# Mutating a nanobody against a MazG-like domain

The target is an NTP pyrophosphohydrolase MazG-like domain-containing protein, and the binder is a 121-residue nanobody.

Target sequence: MIRHLIDDVIVWFHERNIAKGNGDGQVKKLLEEVYEFQEAHQNHNDFEAKDGIGDIMVVLIGYCLQRGWTIEECLQQAYDEIKTREGHVNDEGIFVKECKDGQCKI

Starting nanobody: QVQLQESGGGLVQAGGSLRLSCAASGRISSFKNIGWYRQAPGKERELVATILQVGYPVYADSVRGRFTIARDNAKNTVYLQMNSLNPEDTAVYYCNALRLTEGGDSTDEYWGQGTQVTVSS

Here is the predicted structure of the unmutated complex.
Amino acid sequence: MIRHLIDDVIVWFHERNIAKGNGDGQVKKLLEEVYEFQEAHQNHNDFEAKDGIGDIMVVLIGYCLQRGWTIEECLQQAYDEIKTREGHVNDEGIFVKECKDGQCKI
Amino acid sequence: QVQLQESGGGLVQAGGSLRLSCAASGRISSFKNIGWYRQAPGKERELVATILQVGYPVYADSVRGRFTIARDNAKNTVYLQMNSLNPEDTAVYYCNALRLTEGGDSTDEYWGQGTQVTVSS
Repeated sequence: MIRHLIDDVIVWFHERNIAKGNGDGQVKKLLEEVYEFQEAHQNHNDFEAKDGIGDIMVVLIGYCLQRGWTIEECLQQAYDEIKTREGHVNDEGIFVKECKDGQCKI
Repeated sequence: QVQLQESGGGLVQAGGSLRLSCAASGRISSFKNIGWYRQAPGKERELVATILQVGYPVYADSVRGRFTIARDNAKNTVYLQMNSLNPEDTAVYYCNALRLTEGGDSTDEYWGQGTQVTVSS
């Protein structure tokens, strides 16, 4: 169950005395893990890409913990915003949100 | 400076229950987490349970289903209900809290003095 794994990661951070971080180290780690994941994808290495997704998730959980958040509340906030978002899918298969009030964000 | 004061420890027979309390001298709703560690003789201190700032409880695998952590913000108190105790739960239980400083640049850590829980076989 994903919930138990998230809790186990939180316990892991506490037992290694890194729950008291302020997020700076996790942001640095996140950039490293995203780079490694990108390379795995470009090299068609499914094993390393799956590993990279897991590593990114661990970093995100740890960052949330260090900020006093749950990863669930962060995902809920994002989903609440996108669930009514209007737009279209471009030629690359990427959802592009509608421009409003002359503002377009990537 | 925040002070944490534990109470409720004691001697109990296996299968019994105890309820620990941790009273804080400051507003506990500002802590990014507050909860309990324990340390048995000759072992390293380990997390038992903690409540995150939004009220979400997290439990170590060894106590999941037996222990329940609860927070009362009005009384600035955190409780640990310990059921189905066994001798391996014997330890000093410490209240611990983490608070992110204003601005978010560092974290303050607070510890209580500890309370002994002894579970006899």

The site on the target combines helical residues, including D7, I10, H14 and L65, with loops around K20 and W69. Numbering runs sequentially along each chain, without an antibody scheme.

All structures and outcomes here are computed, so binding is a model's prediction and has not been measured. Each variant is compared with the parent sequence, the best design up to that point.

## T107Y

With T107Y, predicted affinity is far lower. In CDR3, threonine rests against target K20 and hydrogen-bonds to its backbone. The tyrosine variant has no reliable pose, perhaps because a large ring cannot fit so close to the loop.

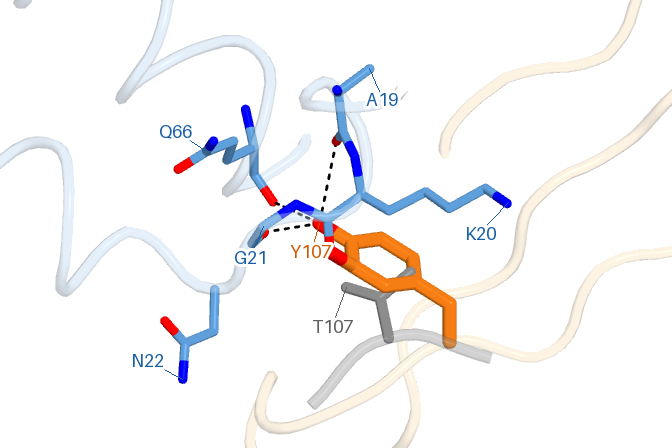
T107Y beside target K20 and G21, with the old side chain gray, the new one orange and target residues blue. Throughout, dashed lines are the polar contacts of just the one model drawn; the text follows the consensus of the predictions, so the two can differ.

## Y56R

Y56R raises predicted affinity and enters the parent sequence. This CDR2 tyrosine hydrogen-bonds to target R3 and D7. Arginine still lies against R3 and T70, and forms salt bridges with D7 and E72. Pairing with these acids seems to outweigh the repulsion from R3.

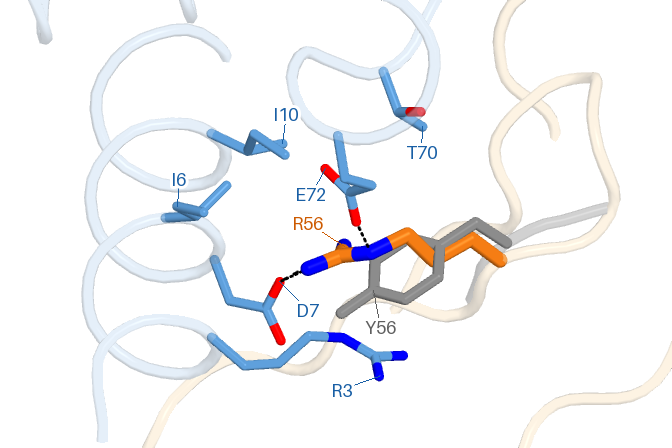
Y56R with target R3, D7, T70 and E72.

## K32L

Predicted affinity drops with K32L. The CDR1 lysine donates hydrogen bonds to the target backbone at A19, G21 and Q66. Leucine's side chain has no donor and retains only the contact with G68, which probably explains the loss.

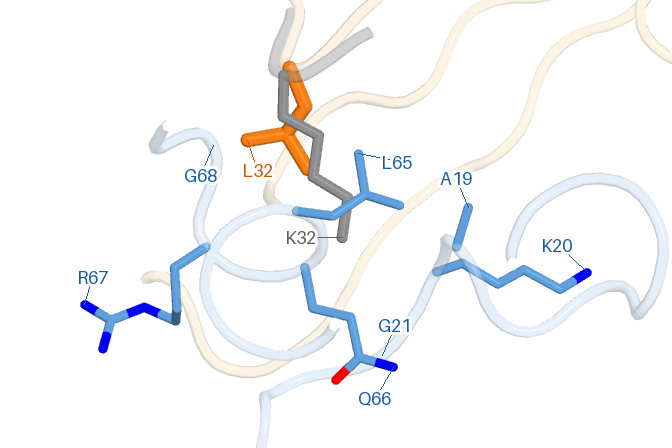
K32L with target A19, G21, Q66 and G68.

## L52M

L52M leaves predicted affinity about the same, so leucine stays. It sits in CDR2, just grazing target I10, L65 and T70. Flexible methionine settles against L65 and T70, but the closer contact brings no clear benefit.

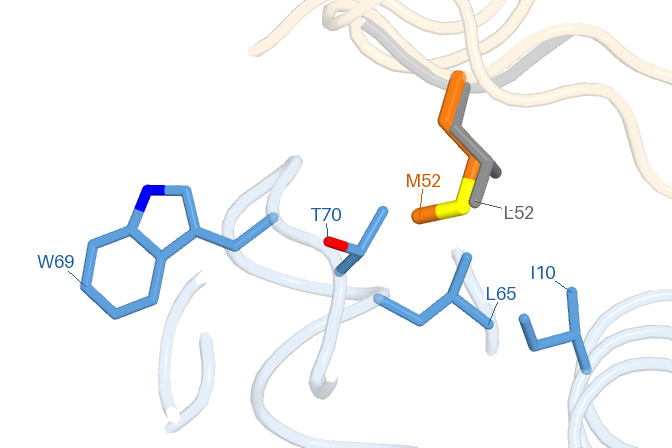
L52M with target I10, L65 and T70.

## N33I/L98Q

N33I/L98Q has lower predicted affinity. In CDR1, isoleucine gives up asparagine's hydrogen bond to target H14, while still touching it and reaching L65. In CDR3, glutamine loses leucine's contact with target A19 but hydrogen-bonds to the K20 backbone. Either exchange could be responsible.

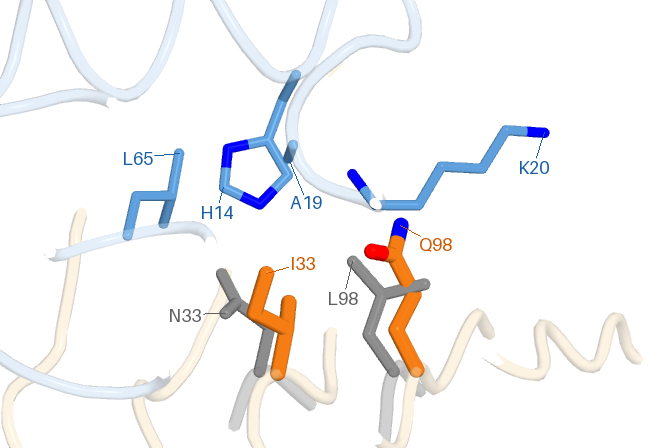
N33I/L98Q with target H14, A19, K20 and L65.

## D105Y

D105Y makes little difference to predicted affinity and is not kept. This CDR3 position hydrogen-bonds to target N22 through its own backbone, which tyrosine does just as aspartate did. The side chain seems to matter little.

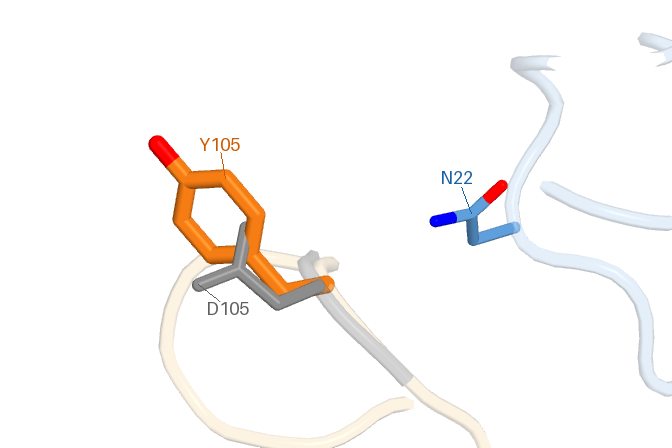
D105Y beside target N22.

## N33V/L52I

For N33V/L52I, predicted affinity is much lower, and the model cannot place the nanobody with confidence. Valine cannot make asparagine's hydrogen bond to target H14, and isoleucine moves a branch nearer the backbone in CDR2. Without a dependable structure, the cause stays open.

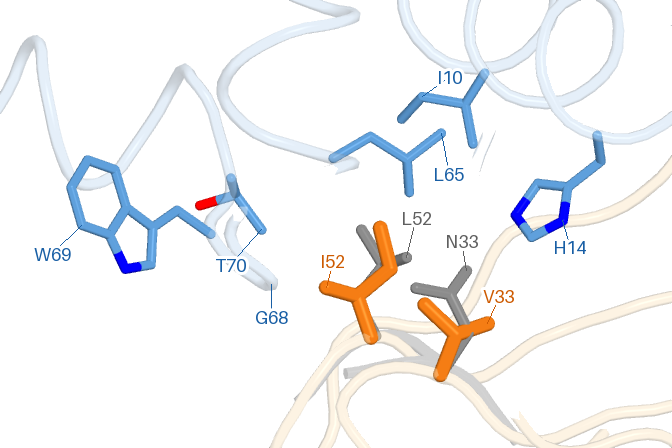
N33V/L52I with target I10, H14, L65 and T70.

## E109R

E109R sends predicted affinity sharply down, leaving no trustworthy pose. The CDR3 glutamate forms a salt bridge with target K20. Arginine would replace that attraction with repulsion, a plausible reason for the drop.

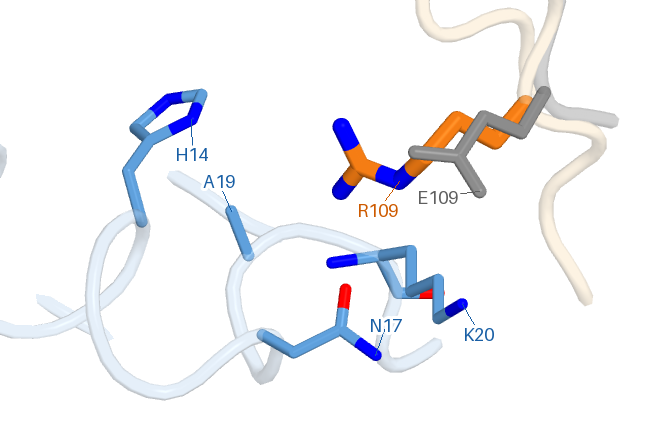
E109R, laid onto the parent's pose, near target A19 and K20.

## T50F/S106Y

Predicted affinity is lower for T50F/S106Y. In CDR2, phenylalanine presses against target H14, which threonine only brushed, while the CDR3 tyrosine stays as marginal to target N22 as serine was. Binder L47 loses target V11, and binder E109 moves closer against K20. These contacts give no clear explanation.

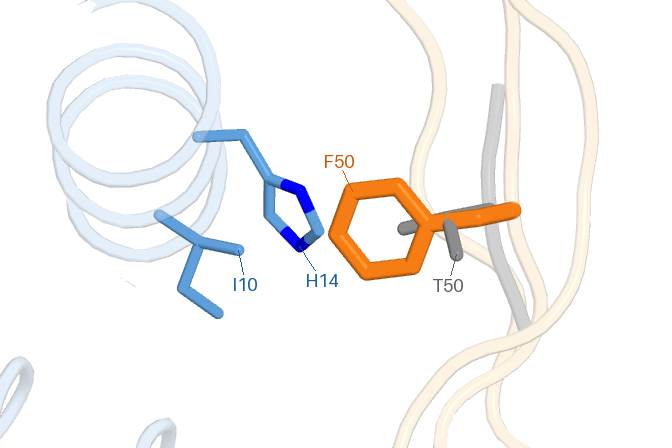
T50F with target I10 and H14.

## L52F

L52F gives higher predicted affinity and is carried forward. Where leucine hardly reached the target, phenylalanine lies against I10, L65, G68, W69 and T70. A broad, nonpolar ring appears to fill this largely hydrophobic patch better than leucine or methionine. The gain comes even though binder K32 loses its hydrogen bond to target G21.

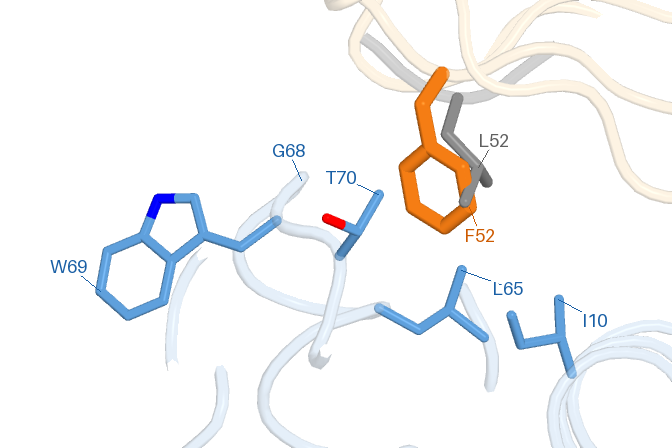
L52F among target I10, L65, G68, W69 and T70.

## R56H/V58F

R56H/V58F lowers predicted affinity drastically, and no convincing pose emerges. Histidine is shorter than arginine and mostly neutral, so it is unlikely to keep the salt bridges to target D7 and E72. Nearby in CDR2, phenylalanine may crowd valine's spot against target D7 and I10. The two effects cannot be separated.

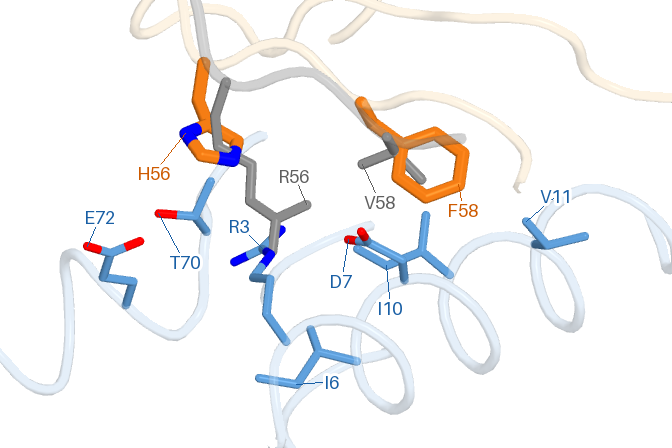
R56H/V58F with target R3, D7, I10 and E72.

## T107S

Predicted affinity holds steady with T107S, and threonine remains. Serine still rests on target K20 and hydrogen-bonds to its backbone, now through the binder's main chain. Set beside the tyrosine result, this suggests that a small side chain suits the position, with the methyl group optional.

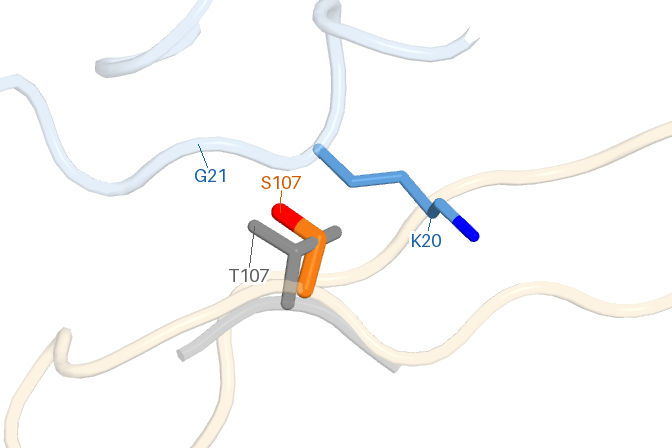
T107S with target K20 and G21.

## Y59I/L100I

Y59I/L100I has higher predicted affinity and becomes the parent sequence. Position 59 in CDR2 remains at the fringe, near target D7, and the CDR3 isoleucine contacts target R67 as leucine did.

The visible changes are elsewhere. Binder K32 shifts a hydrogen bond from the target's Q66 backbone to that of L65. The backbones of binder L47 and P57 gain hydrogen bonds to target E15 and R3, while binder D105 and T107 lose theirs to N22 and K20. The nanobody may be sitting slightly differently, but this variant alone cannot say which mutation helps.

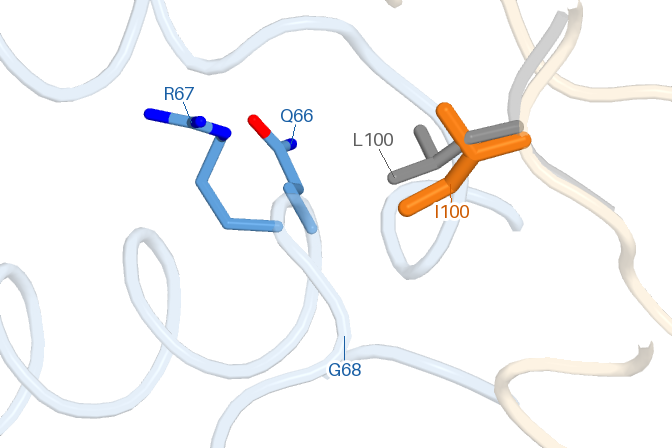
L100I with target Q66, R67 and G68.

## K32D/R56H

Predicted affinity falls steeply with K32D/R56H. Aspartate loses lysine's hydrogen bonds to the target backbone at A19 and L65, keeping only contact with G68. Histidine still touches target T70 but forms no salt bridge with D7 or E72. Both losses plausibly contribute.

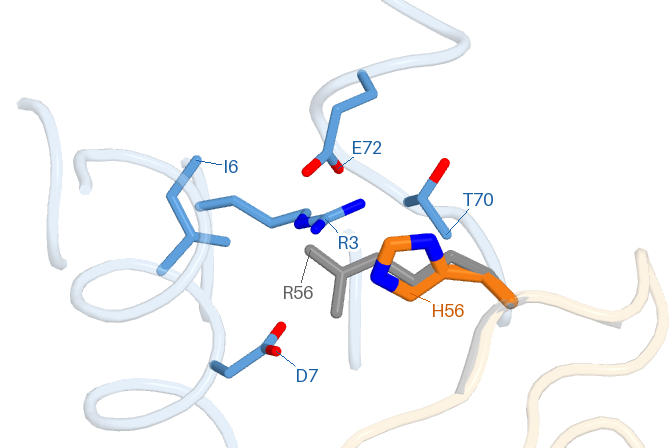
R56H with target R3, D7, T70 and E72.

## N33R/F52Y

N33R/F52Y is far lower in predicted affinity. Arginine leaves asparagine's place at target H14 and takes over the backbone hydrogen bonds to A19 and L65, which binder K32 loses. Tyrosine stays against target G68, W69 and T70 but loses I10 and L65. Competition with K32, a hydroxyl in a hydrophobic patch, or both could be the cause.

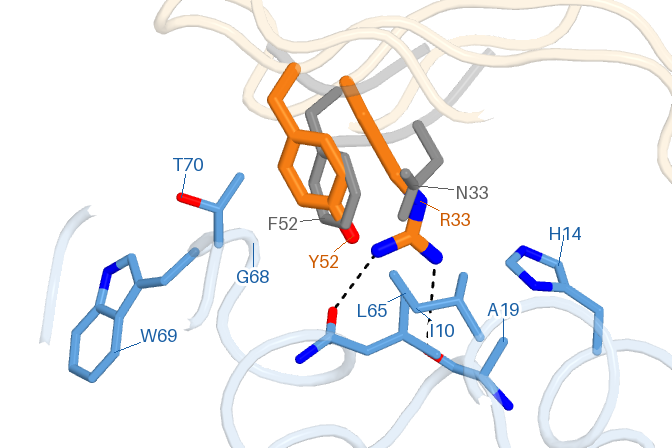
N33R/F52Y with target I10, H14, A19, L65 and W69.

## L98P

L98P brings a large fall in predicted affinity. Leucine covers target A19 and K20, whereas proline only skims K20. Binder Y37 and L47, both in the framework, also lose hydrogen bonds to target H14 and E15. Proline's short reach and rigid backbone may unsettle CDR3 and its surroundings.

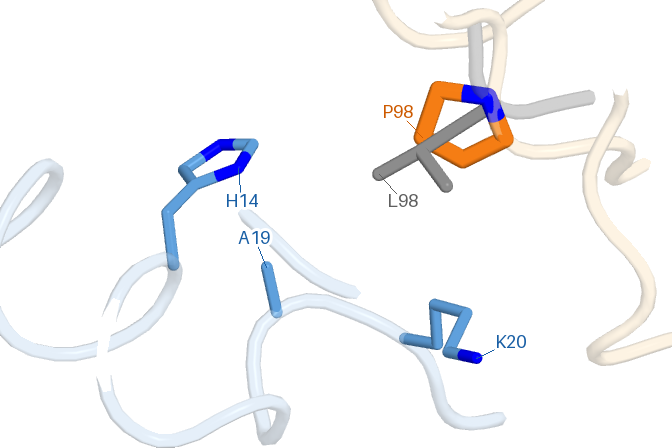
L98P with target H14, A19 and K20.

## N33T

With N33T, predicted affinity is essentially unchanged, so asparagine stays. In this parent it touches target H14 without a hydrogen bond, and threonine only brushes H14 and L65. Binder K32 switches from the target's L65 backbone to that of Q66. Close contact from position 33 appears dispensable here.

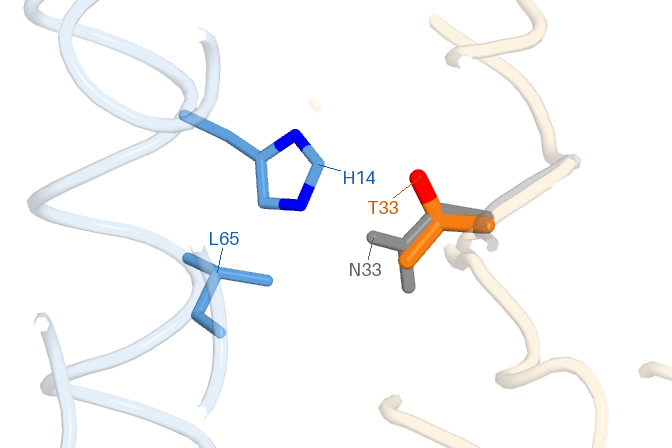
N33T with target H14 and L65.

## K32T/I59R

K32T/I59R reduces predicted affinity. Threonine touches target G68 but lacks lysine's hydrogen bonds to A19 and L65, and arginine at 59 is still peripheral to target D7 and V11. The loss at 32 echoes K32L and is the likelier cause, although this pair does not isolate it.

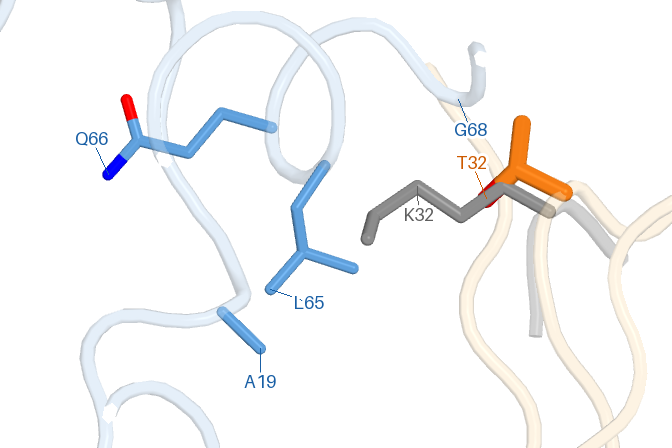
K32T with target A19, L65, Q66 and G68.

## I59Y

Predicted affinity barely moves with I59Y, and the parent sequence stands. The restored tyrosine only grazes target D7 and V11, and the hydrogen bond from binder P57 to target R3 disappears at no evident cost. Since this variant retains I100, the earlier paired gain probably owes more to L100I, though its own contacts do not show why.

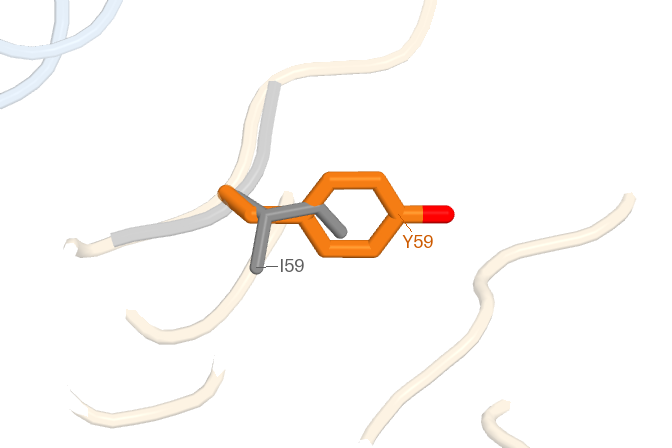
I59Y, with no target residue close enough to be drawn.

## What this target wants from a binder

The best design carries L52F/Y56R/Y59I/L100I. Its predicted affinity is far higher than that of the starting nanobody, and its interface is modelled with confidence.

Final nanobody: QVQLQESGGGLVQAGGSLRLSCAASGRISSFKNIGWYRQAPGKERELVATIFQVGRPVIADSVRGRFTIARDNAKNTVYLQMNSLNPEDTAVYYCNALRITEGGDSTDEYWGQGTQVTVSS

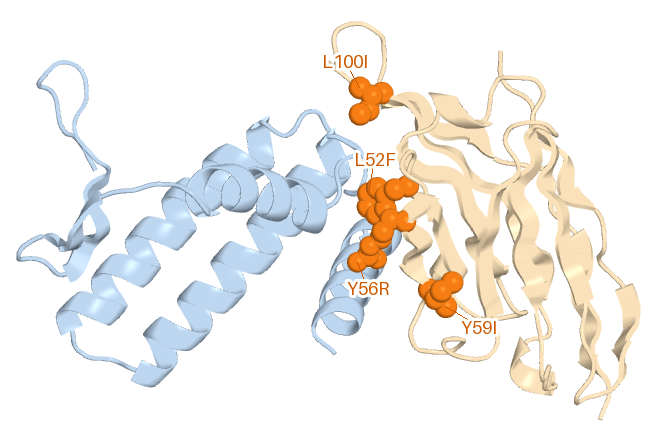
The final complex, with the target pale blue, the binder pale orange and the side chains that differ from the start as orange spheres.

In CDR2, the predictions favor a nonpolar aromatic ring at binder position 52, against target I10, L65 and W69, and a long, positive side chain at 56 to reach target D7 and E72. In CDR1, they favor lysine at 32, donating hydrogen bonds to the target backbone.

In CDR3, the preferred arrangement surrounds target K20 with leucine at 98, a small residue at 107 and an acid at 109, while isoleucine at 100 meets target R67. Binder Y37, L47 and R64 add framework contacts with target H14, V11 and D8, but their preferences are untested. Positions 59 and 105 look tolerant, and 33 accepts threonine.

The predictions argue against removing the lysine at 32, or placing proline at 98, a bulky ring at 107 or a positive charge at 109. Histidine at 56 and the N33R/F52Y and N33V/L52I combinations also look unfavorable, though that evidence comes only from paired mutations.